The surface this nanobody covers on Barnesiella 7,8-dihydroneopterin aldolase spans two kinds of structure. One part is helical and carries several acidic and polar side chains. Beside it lie strands bearing aromatic residues and an arginine.

Target sequence: MRTSIHIGALRFYAHHGVLPQEQKVGNYFKVETTLYTDFSRALVTDELTDTLNYAEVCQIISDEMAIPSRLLEHVAGRIINSLRSHYPQITGGRLIVTKEKPPIPGDIRDVSVIVEW

Starting nanobody sequence: QLQLVESGGGLVQAGGSMRLSCAASGTIIGYRMGWHRQAPGKQRELVARIGYVRTNYDDSVKGRFTISRDNTKNTVYLQMNSLKVEDTAVYYCAANSALRILPDDYYIYWGQGTQVTVSS

This is the structural model for those sequences.
């Protein structure tokens, strides 16, 4: 049995970007993640201590999104490092960081960086 | 609606220490908590902020002030050491939602403030 927790896109207003106006004005971002962790015991115990507390995971993601990075890759790296440090029981995952309406010529809805580990 | 009540302010000599407390009327889990201050004739400014695992400090207080939180008591603290006359201000506790940071939905709950006066 393989178990994971999926957190659907959390939406943030944040100041990531390489352009000075991006850093000052900000933009909307989304973070979506799947985290592999063994919560098979919680399937029978119904105990919060037998699983990964996804409310805490959301708070960690928010902490990192509140600190500006120039690159989406860098903020993704900070989120993953923070989650893995805080929850050694995370054995792998997938993280998607999206910038909505990037300042790129054309009608581009969003740009995402995706990290799997 | 989260209500915040500050305590611990007062008069202190320069070089001294003081600890401010902020008691919340409900859970502070899910909020970024912070201390702001407003000196006479100046705009209110951020002093320190604490999220779930991260803290941030204004450069003027780094190394001297420490923010902490006790989620079981719904209380936030500001330990202020090596106080300077320039630290004289009304100090306000604030709470922001950690999970929904949108400009139009971004809101801050504020306490009433506590006066800190640092004398030479």
């Amino acid at each position: 049995m393989r178990t994971s927790i999926h957190i659907g896109a959390l939406r943030f207003y944040a100041h990531h970007g390489v352009l000075p106006q991006e850093q000052k004005v900000g933009n909307y971002f989304k973070v979506e993640t799947t985290l592999y962790t063994d919560f098979s015991r919680a399937l029978v115990t119904d105990e919060l201590t037998d699983t990964l507390n996804y409310a805490e995971v959301c708070q960690i993601i928010s902490d990192e999104m509140a600190i500006p990075s120039r690159l989406l890759e860098h903020v993704a790296g900070r989120i993953i490092n923070s989650l893995r440090s805080h929850y050694p029981q995370i054995t792998g995952g997938r993280l998607i960081v999206t910038k909505e309406k990037p300042p790129i010529p054309g009608d581009i809805r969003d740009v995402s960086v995706i990290v799997e580990w | 609606q989260l209500q915040l009540v500050e305590s611990g302010g007062g008069l202190v000599q320069a070089g001294g220490s003081m600890r401010l407390s902020c008691a919340a009327s409900g859970t502070i889990i899910g909020y970024r908590m912070g201390w702001h201050r407003q000196a006479p004739g100046k705009q209110r400014e951020l002093v320190a902020r604490i999220g779930y695992v991260r803290t941030n400090y204004d450069d003027s207080v780094k190394g001297r002030f420490t923010i902490s939180r006790d989620n079981t008591k719904n209380t936030v603290y500001l330990q202020m050491n090596s106080l300077k006359v320039e630290d004289t201000a009304v100090y306000y506790c604030a709470a922001n939602s950690a999970l929904r940071i949108l400009p139009d939905d971004y809101y801050i709950y504020w306490g009433q403030g506590t006066q800190v006066t640092v004398s030479s």

All the structures and binding effects described here are computed, not measured. Each design is made from, and compared with, the best one so far, called the current lead.

## Positions 101 and 104

Is the design with p.Ile101Val and p.Asp104Pro predicted to be the better binder? Yes, by far, and it becomes the current lead. In the binder's CDR3 loop, Ile101 only grazes the target, whereas the shorter valine nestles against target Arg11, Phe12 and Tyr28. Asp104 has no stable partner, but proline rests on target Ala66 and may stiffen the loop. Either mutation, or both, could account for the gain.

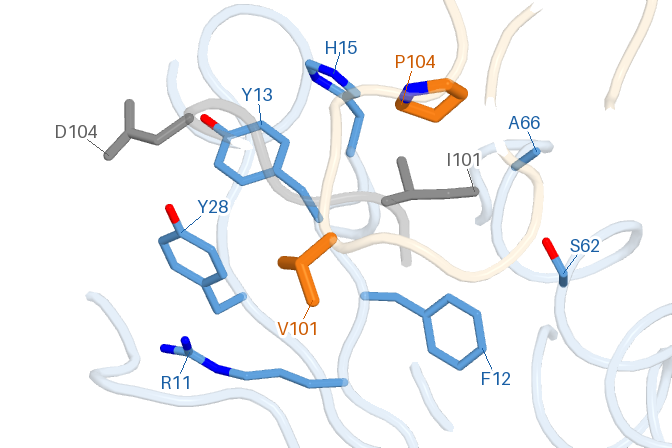
p.Ile101Val and p.Asp104Pro near target Arg11, Phe12, Tyr28 and Ala66, with old side chains gray, new ones orange and target residues blue. These views use one predicted model apiece and draw its polar contacts as dashes; some don't hold up in repeat predictions, and the text doesn't count them.

## Position 102

Does p.Leu102Thr favour or disfavour binding? It is predicted to favour it, and is carried forward. Both side chains merely brush target Tyr13, but binder Leu99 gains packing against target Phe12. The benefit may be indirect, through how CDR3 settles.

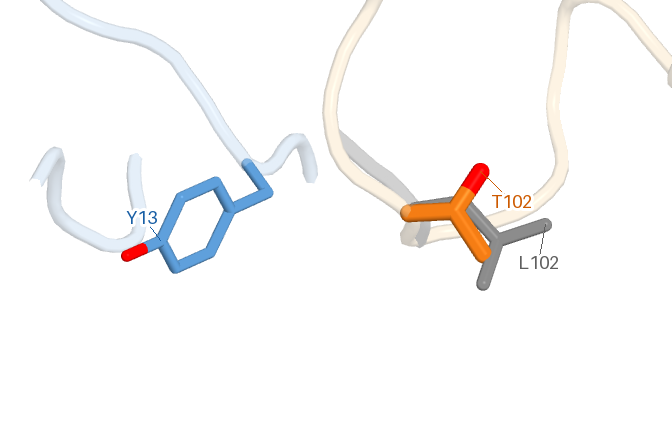
p.Leu102Thr beside target Tyr13.

## Positions 52 and 103

Would p.Tyr52Ser with p.Pro103Thr bind more weakly or more strongly? Far more weakly, by prediction. In the current lead, CDR2's Tyr52 lies across target Glu56, Gln59 and Ile60, and CDR3's Pro103 sits against target Tyr13. Removing both rings plausibly loosens both loops, though no reliable pose emerges to show the new contacts.

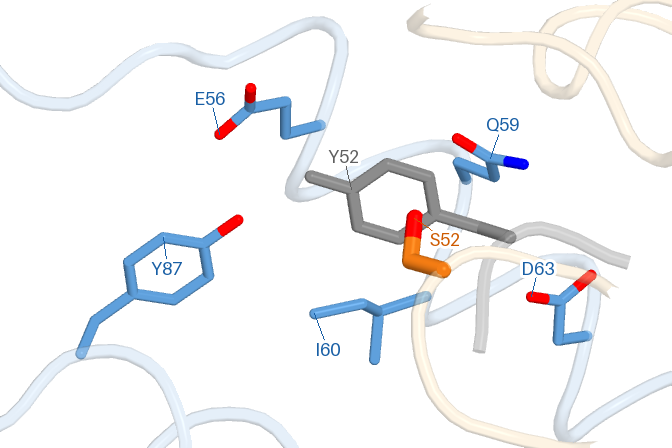
p.Tyr52Ser with target Glu56, Gln59, Ile60 and Asp63.

## Position 54

What is the expected outcome of p.Arg54Trp? Probably diminished binding. Tryptophan keeps this CDR2 position against target Asp63 and Ile67, but cannot replace arginine's salt bridge to target Glu64. Binder Arg49 also loses its hydrogen bond to the backbone of target Ala66. These losses seem to outweigh gains elsewhere, including a salt bridge from binder Arg32 to target Asp63.

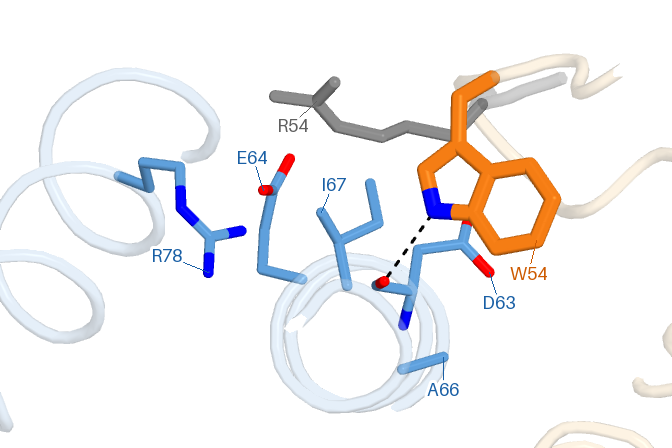
p.Arg54Trp with target Asp63, Glu64 and Ile67.

## Positions 52 and 102

True or false: the design with p.Tyr52Asn and p.Thr102Gln binds about as well as the current lead? False; it is predicted to be much worse. Asparagine still meets target Gln59 and Asp63, but not Glu56 or Ile60, and binder Gly30 and Pro104 also lose contacts. Glutamine skims target Tyr13 as threonine does. The missing ring is a likely cause, though the mutations are not separated.

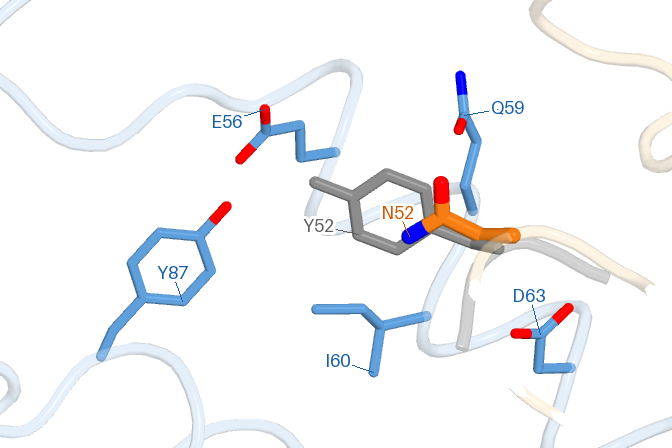
p.Tyr52Asn with target Glu56, Gln59, Ile60 and Asp63.

## Positions 53 and 102

Do p.Val53Leu and p.Thr102Ser make a better binder? No, the prediction is comparable, and the current lead stays. In CDR2, leucine keeps valine's contact with target His86 and also reaches Ile60. Serine remains at the fringe of target Tyr13, while binder Val101 slips off target Phe12. Gain and loss may cancel.

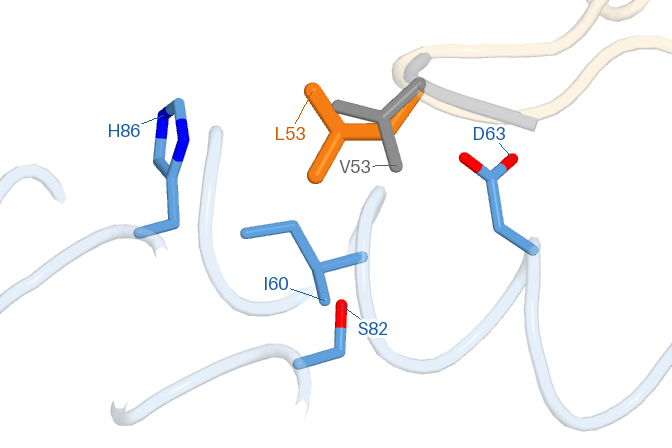
p.Val53Leu with target Ile60, Asp63 and His86.

## Position 53

Does p.Val53Asn help or hinder binding? Neither, according to the prediction. Packing against target His86 disappears, but so does a potentially repulsive approach between binder Arg54 and target Arg78. The binder's backbone hydrogen bond to target Asp63 survives, and valine's side chain appears dispensable.

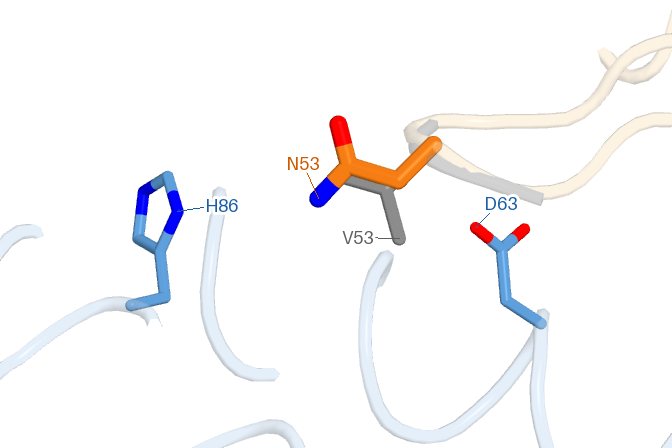
p.Val53Asn with target Asp63 and His86.

## Position 29

Would p.Ile29Leu weaken or strengthen binding? Probably neither; the predictions are roughly equal. Both isomers only graze target Gln59 from CDR1, so moving the side chain's branch presumably matters little.

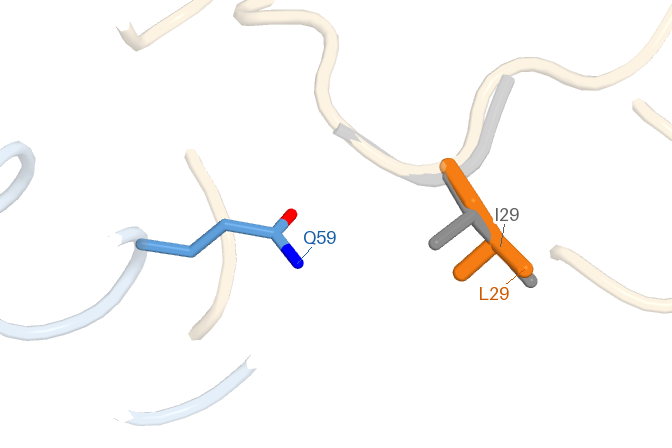
p.Ile29Leu beside target Gln59.

## Positions 51 and 52

What should we expect from p.Gly51Leu with p.Tyr52Ser? A large drop in predicted binding. Leucine presses against target Asp63 and serine hydrogen-bonds to it, but tyrosine's coverage of target Glu56, Gln59 and Ile60 is gone. Binder Arg54 also stops packing against Asp63. Crowding at 51, lost coverage at 52, or both may be responsible.

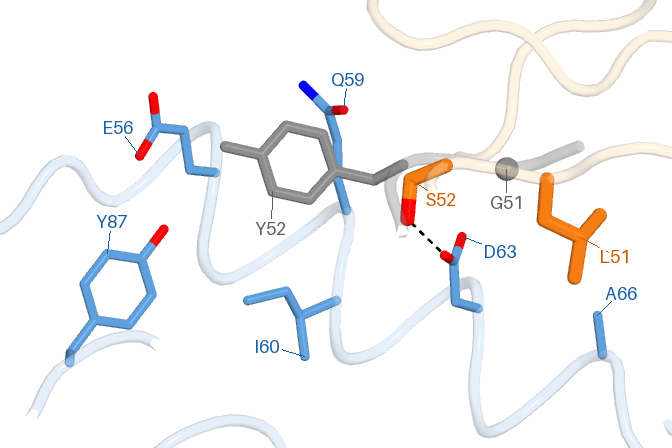
p.Gly51Leu and p.Tyr52Ser with target Glu56, Gln59, Ile60 and Asp63.

## Position 103

Is it true that p.Pro103Glu leaves binding about the same? No, it is predicted to be far worse. Glutamate still lies against target Tyr13 and adds a hydrogen bond to target His15, while binder Pro104 loses its packing on that histidine. The new bond may not repay the cost of relaxing the loop and partly burying a charge.

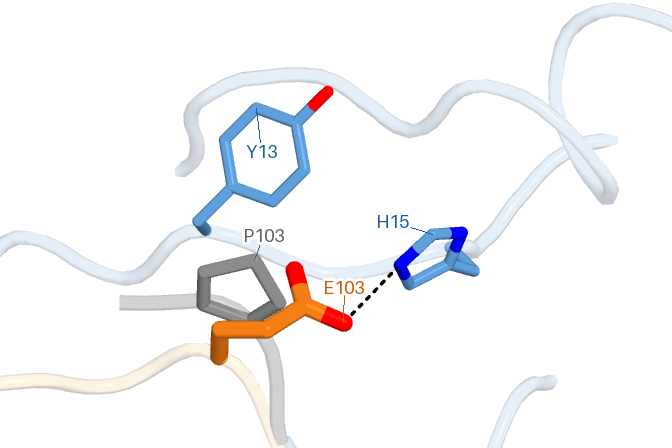
p.Pro103Glu with target Tyr13 and His15.

## Position 99

Is p.Leu99Thr predicted to give the better binder? No, a worse one. This CDR3 leucine fits against target Phe12 and Cys58, bridging strand and helix. The shorter, more polar threonine only brushes target Arg11 and Ser62, probably leaving that hydrophobic spot unfilled.

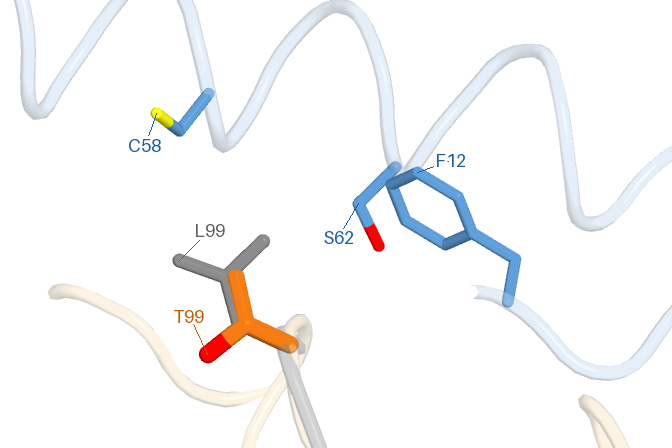
p.Leu99Thr with target Phe12, Cys58 and Ser62.

## Position 53 again

Does p.Val53Tyr favour or disfavour binding? It favours predicted binding and joins the current lead. Tyrosine retains valine's contacts, lays its ring against target Asp63 and hydrogen-bonds to target Glu64 and Ser82. A long ring with a polar tip seems to offer what leucine and asparagine cannot. Binder Arg54 also no longer sits close to target Arg78, and the gain comes despite binder Tyr52 losing its hydrogen bond to target Glu56.

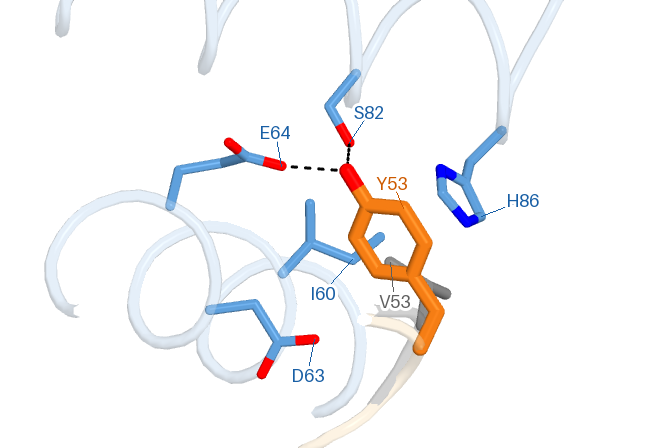
p.Val53Tyr with target Asp63, Glu64, Ser82 and His86.

## Position 51

Would p.Gly51Tyr make binding weaker or stronger? Much weaker, the prediction says. Glycine lies just within reach of target Asp63, where a bulky ring may not fit or may distort CDR2. The modelled pose is too uncertain to confirm either explanation.

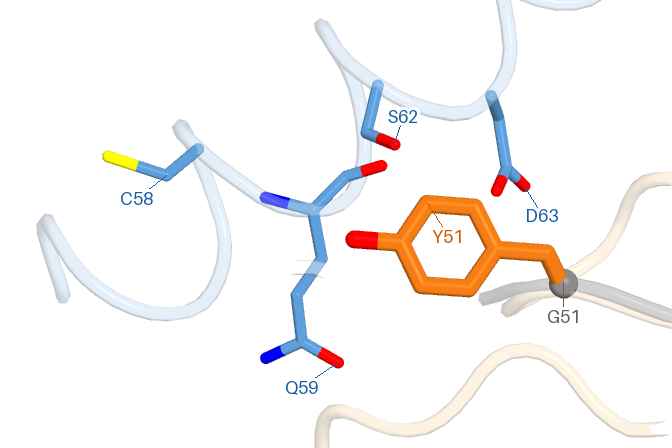
p.Gly51Tyr laid onto the earlier design's pose, with target Cys58, Gln59, Ser62 and Asp63.

## Positions 32 and 53

What is the expected effect of p.Arg32Leu with p.Tyr53Leu? Probably much poorer binding. In CDR1, position 32 trades a hydrogen bond to target Ser62 for contact with Ala66. Binder Leu53 touches target Ile60 and His86 but cannot hydrogen-bond to Glu64 or Ser82. Other contacts shift too, with binder Tyr106 replacing Pro103 against target Tyr13. Nonpolar packing seems a poor substitute for these polar bonds, though neither mutation can be singled out.

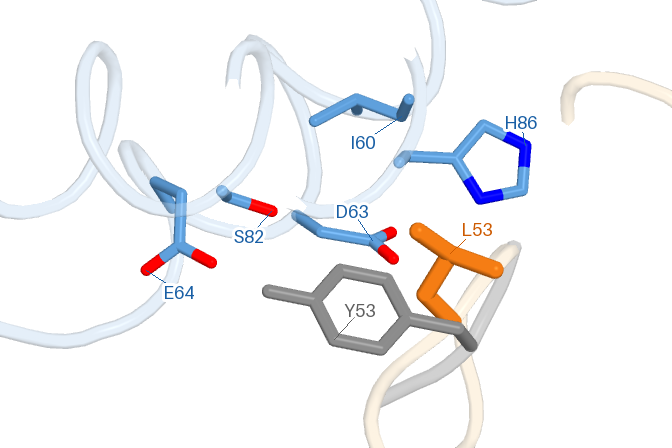
p.Tyr53Leu with target Ile60, Glu64, Ser82 and His86.

## Positions 52 and 53

True or false: p.Tyr52Ser with p.Tyr53Val roughly matches the current lead? False; computed binding is far worse. Both positions keep their backbone hydrogen bonds to target Asp63, but serine gives up target Glu56 and Ile60, and valine gives up Glu64 and Ser82. Binder Gly30 also loses its bond to target Gln59. Backbone bonds apparently cannot make up for the missing rings.

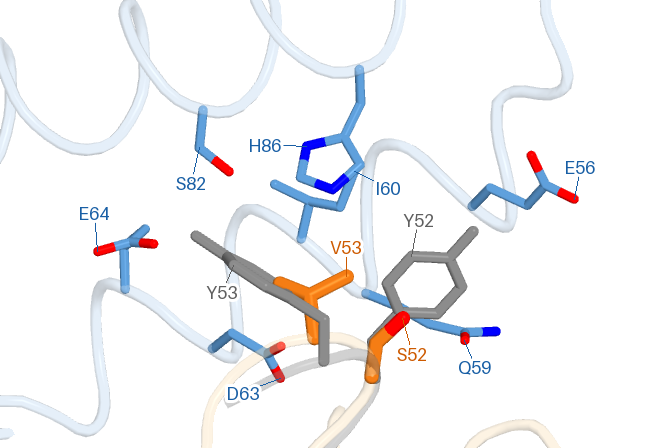
p.Tyr52Ser and p.Tyr53Val with target Glu56, Ile60, Asp63, Glu64 and Ser82.

## Position 56

Is p.Asn56Tyr predicted to improve the binder? No, it is comparable, and is not kept. Neither side chain at this CDR2 position makes lasting contact with the target, so the added ring probably has nothing to grip.

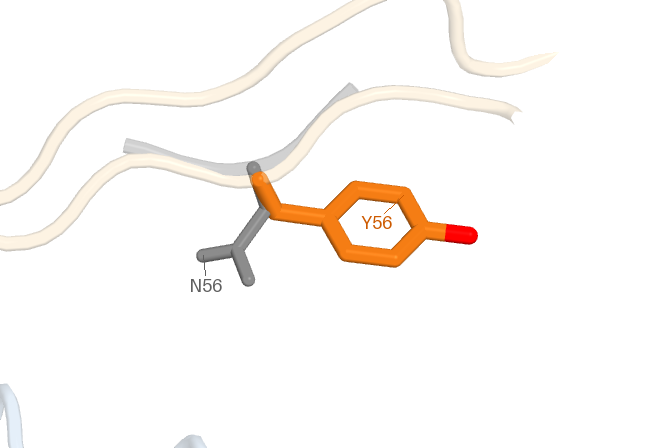
p.Asn56Tyr, with no target residue close enough to draw.

## What this target wants

The best design overall carries p.Val53Tyr, p.Ile101Val, p.Leu102Thr and p.Asp104Pro. Its interface is confidently modelled, and it is predicted to bind far better than the start.

Final sequence: QLQLVESGGGLVQAGGSMRLSCAASGTIIGYRMGWHRQAPGKQRELVARIGYYRTNYDDSVKGRFTISRDNTKNTVYLQMNSLKVEDTAVYYCAANSALRVTPPDYYIYWGQGTQVTVSS

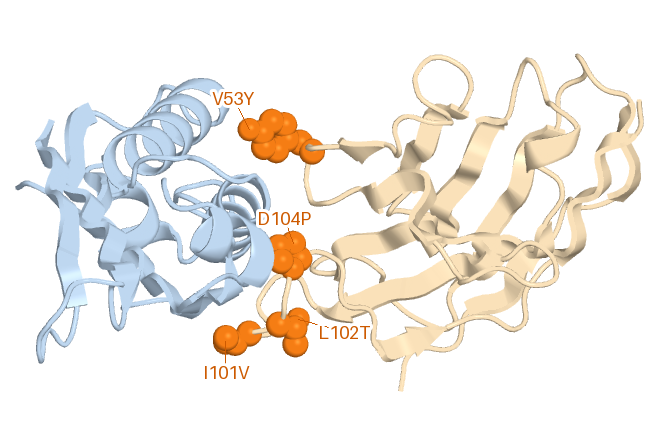
The final complex, with the target pale blue, the binder pale orange and side chains that differ from the start as orange spheres.

On the helical surface, the predictions favour rings combined with polar groups. Binder Tyr52 covers target Glu56, Gln59 and Ile60, binder Tyr53 bonds to target Glu64 and Ser82, and binder Arg54 pairs with that same glutamate. All three hold target Asp63 through their backbones, while binder Arg32 bonds to target Ser62.

Toward the strands, the predictions favour a compact, largely nonpolar CDR3: leucine at 99, valine at 101, prolines at 103 and 104, and a small polar residue at 102.

They argue against bulk at binder position 51, losing the positive charge at 54, a short polar residue at 99 and an acid at 103. Every design that shrinks Tyr52 is also predicted to be far worse, although each carries a second mutation. The swaps at peripheral positions 29 and 56 make little predicted difference.